The binder covers a largely helical face of an anti-sigma factor antagonist, where a patch of hydrophobic side chains is bordered by lysines, arginines and a few small polar residues. The binder itself is a 64-residue miniprotein with three helices.

Target sequence: MELSSKTEDQVRIVTVKDTRIDAAVAIEFKDAMRAATDDGPDLVVLDLAAVGFIDSSGLGAIVAAMKHLAPQRKLALAGLTPPVDKVFRLTRMDSVFSLYPTLDDARSALAT

Starting binder: SFEEEVLAAVLEIARNPDLLEAVIVFLRRFLKDIESDGDDPITRSIIRFLRALIRELEKVKEEQ

Every structure and binding effect here is a computed prediction, not a laboratory measurement. Each candidate carries substitutions in the binder and is compared with the baseline, the best design up to that point.

## Candidate 1

Is complex formation favoured by E12Y and F26M? It is predicted to be strongly disfavoured, so the starting design remains the baseline.

In helix 1, Tyr12 rests against the target's Arg89 and Leu90 but cannot keep the glutamate's salt bridge to Lys86. In helix 2, Phe26 spreads across the target's Asp55, Ser56, Leu59 and Val87, whereas Met26 reaches only Thr91. Losing either the charge pair or the broad ring could be costly.

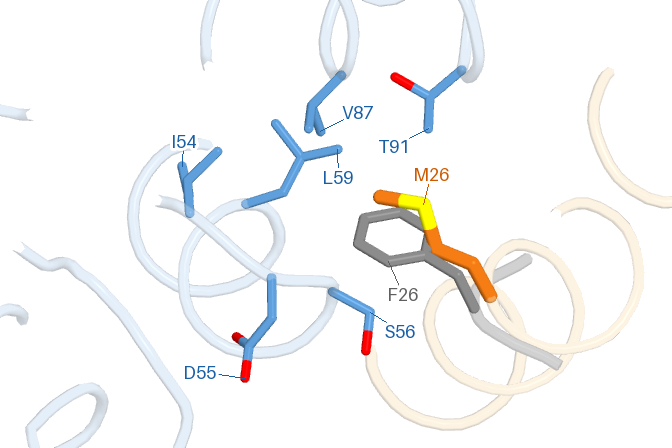
F26M near the target's Asp55, Ser56, Leu59, Val87 and Thr91, with the old side chain gray, the new one orange and target residues blue. These views use one predicted model apiece and draw its polar contacts as dashes; the text follows the consensus of the predictions, so the two can differ.

## Candidate 2

Will I34V and L53Y let the binder engage the target more strongly? Yes, the prediction improves, and both substitutions enter the baseline.

Shortening Ile34 in helix 2 gives up contact with the target's Val63. In helix 3, Leu53 only grazes the target's Leu90, while Tyr53 hydrogen bonds to that residue's backbone and lies against Thr91 and Arg92. A ring with a polar tip plausibly suits this partly polar edge, although the tyrosine is not tested alone. Among other shifts, the binder's Phe26 and Leu27 replace Phe30 against the target's Thr91, and its Asp33 gains a hydrogen bond to the target's Ser57.

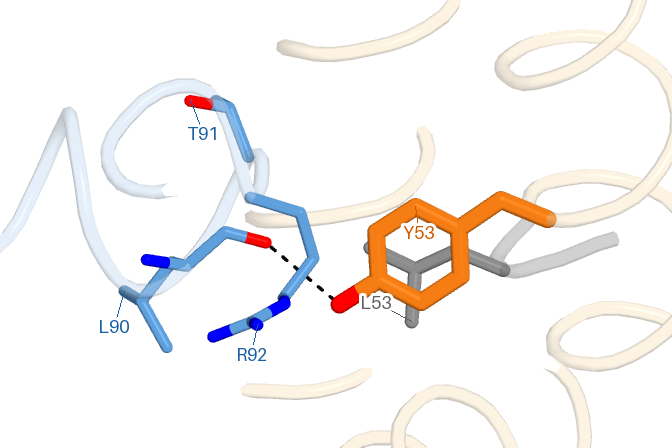
L53Y beside the target's Leu90, Thr91 and Arg92.

## Candidate 3

Do I13V and F30H sacrifice binding strength? Yes, predicted strength falls sharply, and the baseline stays.

The baseline's Ile13, in helix 1, touches the target's Leu90, and its Phe30, in helix 2, covers the target's Leu59, Gly60, Val63 and Met93. The candidate cannot be placed reliably, so its contacts are unknown. A smaller, polar histidine probably suits that hydrophobic patch poorly, though the shorter valine may contribute.

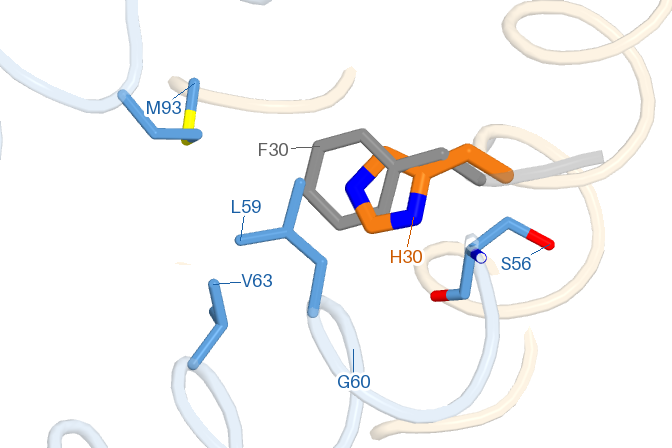
F30H laid onto the earlier design's pose, with the target's Leu59, Gly60, Val63 and Met93.

## Candidate 4

Do F30Y and I46D favour or disfavour complex formation? They heavily disfavour it in the prediction, and neither is kept.

The binder docks differently. Tyr30 leaves the patch that phenylalanine covers and just brushes the target's Leu90. Position 46 in helix 3, previously in light contact with the target's Val63 and Met93, also meets Leu90. Burying a hydroxyl or a charge among nonpolar side chains is costly, which may explain the move.

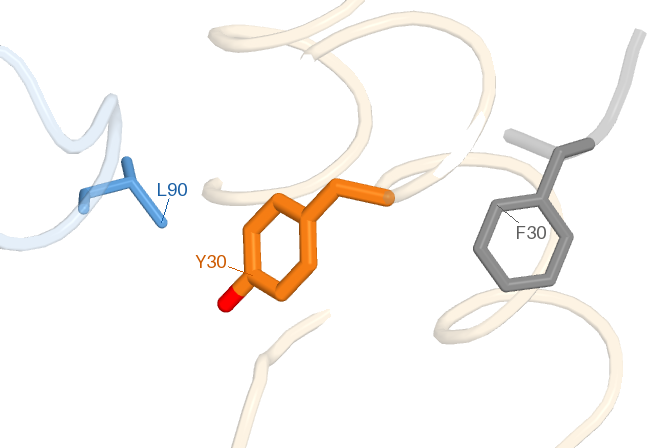
F30Y near the target's Leu90, with the old binder laid onto the new pose.

## Candidate 5

Will D33P and Y53H make the binder engage more strongly? No, modelled engagement is far weaker, and the baseline is unchanged.

His53 preserves the tyrosine's contacts with the target's Leu90, Thr91 and Arg92. Pro33 loses the aspartate's hydrogen bonding to the target's Ser57, and the binder's Glu5 lets go of the target's Arg92. Proline lacks the backbone hydrogen that a helix needs, so strain in helix 2 is a reasonable suspect, without clearing the histidine.

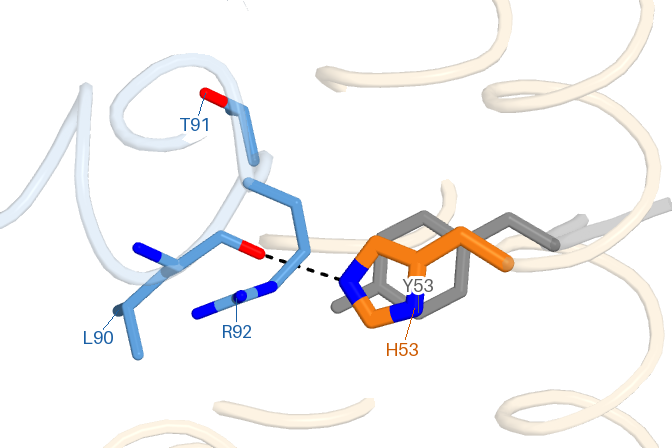
Y53H beside the target's Leu90, Thr91 and Arg92.

## Candidate 6

Is binding strength sacrificed with F26I and R29E? Yes, the predicted loss is large, and both are discarded.

Glu29, in helix 2, hydrogen bonds to the target's Ser56, which the arginine scarcely reaches. Ile26, however, trades the phenylalanine's wide footprint for faint contact with the target's Ser56 and Thr91. Like methionine, isoleucine is hydrophobic yet fails to cover this surface, suggesting that the flat ring matters.

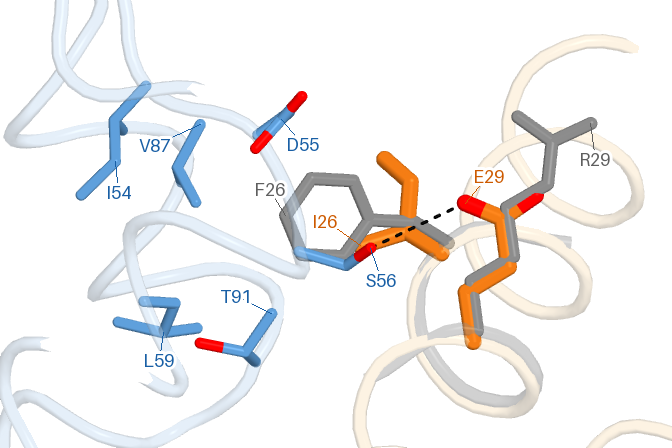
F26I and R29E near the target's Asp55, Ser56, Leu59, Val87 and Thr91.

## Candidate 7

Is complex formation helped by I46W and F49L? No, it is computed to be much less favourable, so the baseline holds.

Trp46 makes fuller contact than isoleucine, reaching the target's Val63, Met66 and Val96. One turn along helix 3, Leu49 loses the phenylalanine's hold on the target's Arg92 and Met93, and the binder's Ile42 slips off the target's Lys67. The lost ring may outweigh the new packing, or tryptophan may crowd the interface.

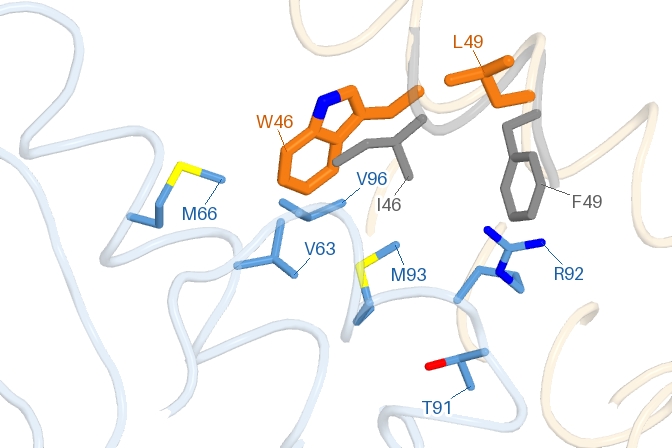
I46W and F49L among the target's Val63, Met66, Arg92, Met93 and Val96.

## Candidate 8

Will D37E and I46V strengthen engagement with the target? No, it is expected to weaken greatly, and neither goes forward.

Asp37, in helix 2, forms a salt bridge with the target's Lys67. The longer Glu37 pairs with the target's Lys30 instead, touches Ala64 and keeps a backbone hydrogen bond to Lys67. The binder's Ile42 and Thr43 lose their contacts with Lys67, while its Asp40 gains packing there. Val46 makes no lasting contact. Even substitutions that preserve chemistry can apparently upset the fit through length.

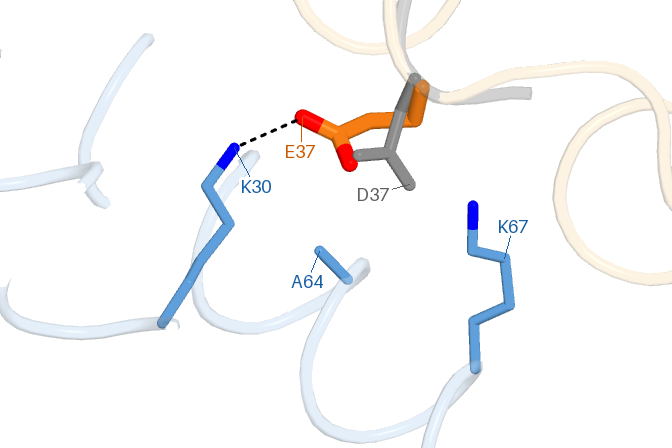
D37E with the target's Lys30, Ala64 and Lys67.

## Candidate 9

Do E5M and I42E cost binding strength? Yes, a great deal in the prediction, and the baseline stands.

In helix 1, Met5 exchanges a salt bridge with the target's Arg92 for packing against Arg92 and Ser95. In helix 3, Ile42 lies against the target's Met66 and Lys67, but Glu42 touches only Met66 and forms no salt bridge with the lysine. This spot may need a nonpolar partner for the lysine's carbon chain.

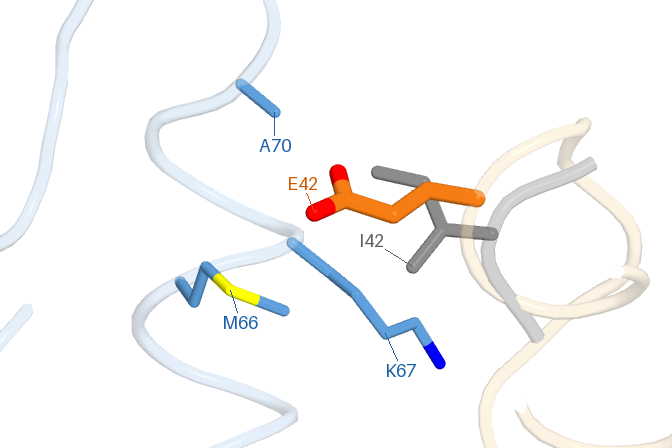
I42E near the target's Met66, Lys67 and Ala70.

## Candidate 10

Is complex formation favoured or disfavoured by E5D and R29Y? Neither; the prediction is about the same, and the baseline is retained.

The shorter Asp5 loses the salt bridge to the target's Arg92, against which the binder's Ala9 now settles. Tyr29, like the arginine, only skims the target's Ser56. The Glu5 salt bridge thus seems dispensable here, which points tentatively to I42E as the previous candidate's larger problem.

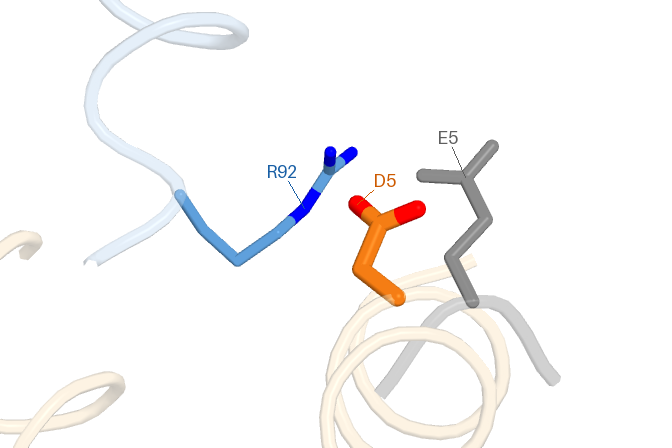
E5D beside the target's Arg92.

## Candidate 11

Will L27D and I46Y let the binder grip the target more strongly? No, predicted binding is far weaker, and both are dropped.

In the baseline, Leu27 in helix 2 meets the target's Thr91, and Ile46 sits lightly against the target's Val63 and Met93. No dependable arrangement emerges for the candidate. A charge at one nonpolar position and a bulky ring at the other could disturb the interface or the binder's own fold.

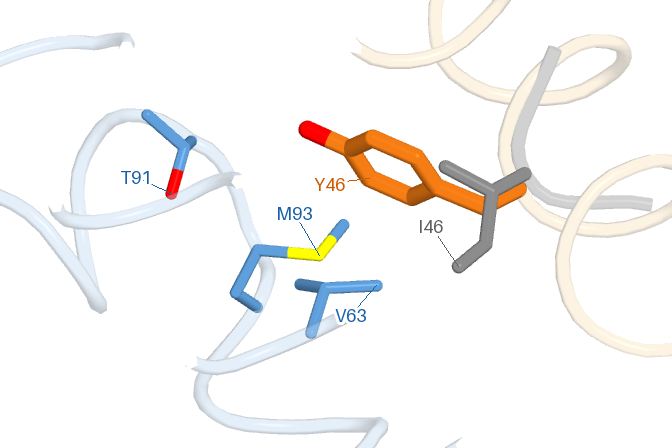
I46Y laid onto the earlier design's pose, with the target's Val63, Thr91 and Met93.

## Candidate 12

Do I13L and F30N sacrifice binding strength? Yes, the computed drop is steep, and the baseline remains.

Again the binder has no trustworthy placement. Leucine keeps position 13 hydrophobic, though its shape may fit the target's Leu90 differently. Asparagine is the more drastic change, offering a small polar amide where Phe30 covers the target's Leu59, Gly60, Val63 and Met93.

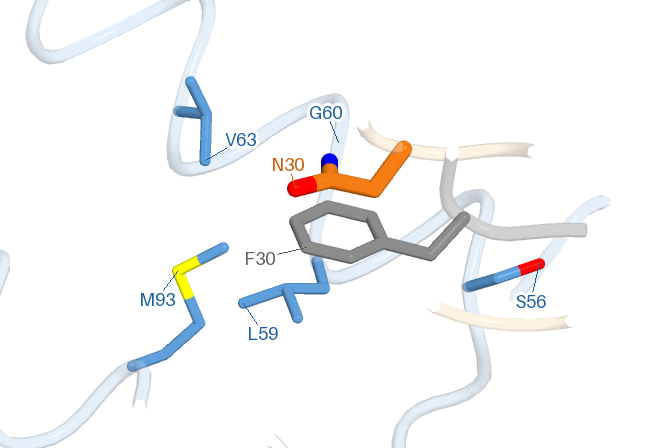
F30N with the target's Leu59, Gly60, Val63 and Met93.

## Candidate 13

Do I46T and F49N favour complex formation? No, they are predicted to disfavour it strongly, and neither is adopted.

Both smaller, more polar side chains lose steady contact with the target: Thr46 with Val63 and Met93, and Asn49 with Arg92 and Met93. Helix 3 probably needs enough nonpolar bulk to reach this surface.

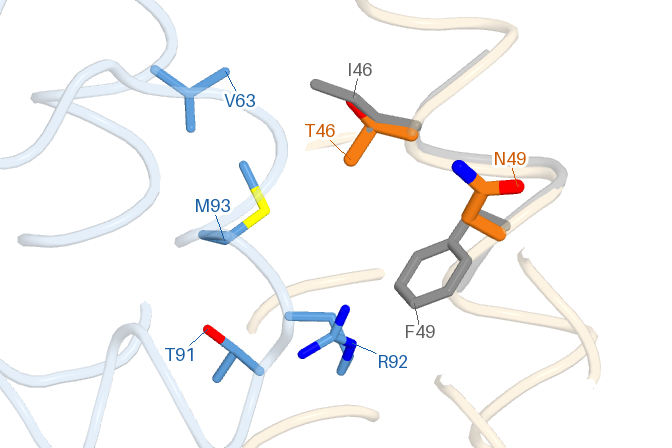
I46T and F49N near the target's Val63, Arg92 and Met93.

## Candidate 14

Will A9D and T43S let the binder engage more strongly? Yes, modelled binding improves, and this candidate becomes the baseline.

In helix 1, Ala9 hardly reaches the target's Arg92, whereas Asp9 forms a salt bridge with it. In helix 3, Ser43 keeps the threonine's hydrogen bond to the target's Lys67. The new charge pair is the likelier source of the gain, though it is not isolated. The binder's Asp33 loses its hydrogen bond to the target's Ser57, so that bond appears optional.

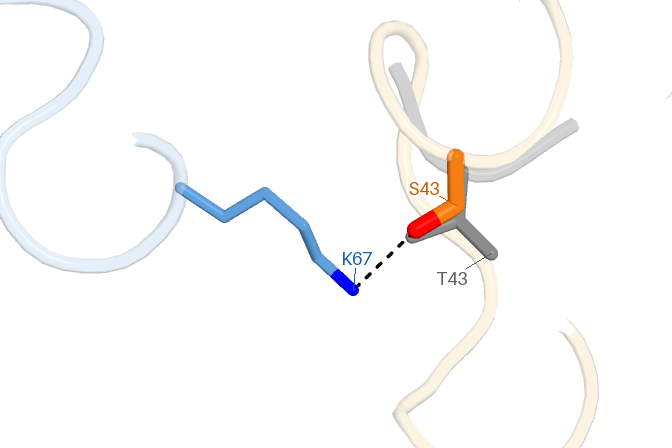
T43S beside the target's Lys67.

## Candidate 15

Do F30M and D37N give up binding strength? Yes, predicted strength is much reduced, and the baseline is kept.

Met30 still touches the target's Leu59 and Met93 but no longer covers Gly60 and Val63. Neutral Asn37 replaces the salt bridge to the target's Lys67 with a backbone hydrogen bond. The binder's Asp9 gains a salt bridge to the target's Arg89, and its Ile46 gains packing, but these apparently cannot offset the lost ring and charge.

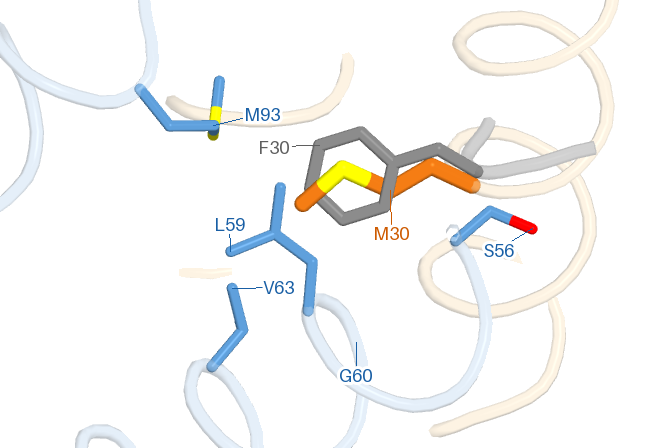
F30M with the target's Leu59, Gly60, Val63 and Met93.

## Candidate 16

Is complex formation favoured or disfavoured by A8R and L11E? It is favoured in the prediction, and both join the baseline.

Neither helix 1 position makes steady contact with the target before or after, so the contacts do not explain the gain. Charged side chains might improve the helix's own stability or its exposed surface.

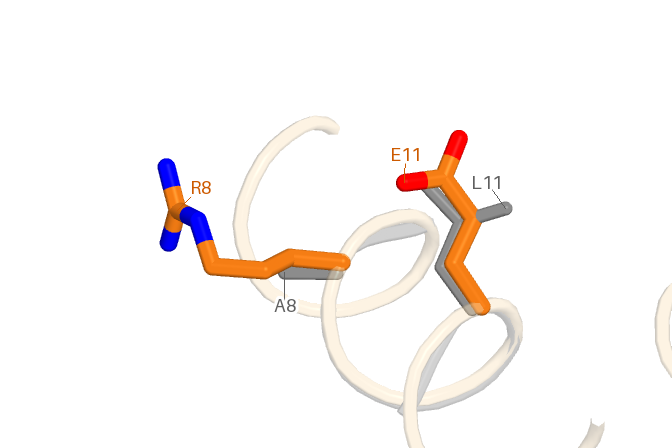
A8R and L11E, with no target residue close enough to be drawn.

## What the predictions favour

Candidate 16 is the best design overall, with a confidently modelled interface and far better predicted binding than the start. It carries A8R, A9D, L11E, I34V, T43S and L53Y.

Final binder: SFEEEVLRDVEEIARNPDLLEAVIVFLRRFLKDVESDGDDPISRSIIRFLRAYIRELEKVKEEQ

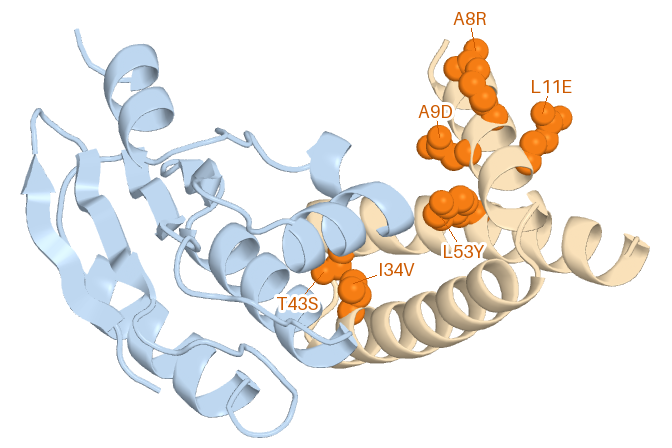
The whole final complex, with the target pale blue, the binder pale orange and side chains that differ from the start shown as orange spheres.

At the centre, the predictions favour phenylalanines: binder Phe26 over the target's Asp55, Ser56, Leu59, Val87 and Thr91, binder Phe30 over its Leu59, Gly60, Val63 and Met93, and binder Phe49 against its Arg92 and Met93. The binder's Ile13, Leu27 and Ile42 add nonpolar support, and its Tyr53 combines packing with a hydrogen bond to the target's Leu90 backbone.

At the edges, they favour acidic partners for basic residues. Binder Asp9 and the more dispensable Glu5 pair with the target's Arg92. Binder Asp37 pairs with the target's Lys30 and Lys67, and the latter also receives a salt bridge from binder Asp40 and a hydrogen bond from binder Ser43.

Because substitutions come in pairs, individual causes remain inferences. Still, the predictions argue against replacing the central phenylalanines, putting charges at nonpolar positions, introducing proline into helix 2, or altering Asp37. They also favour keeping Ile46, since every candidate that replaces it fares far worse despite its light contact with the target.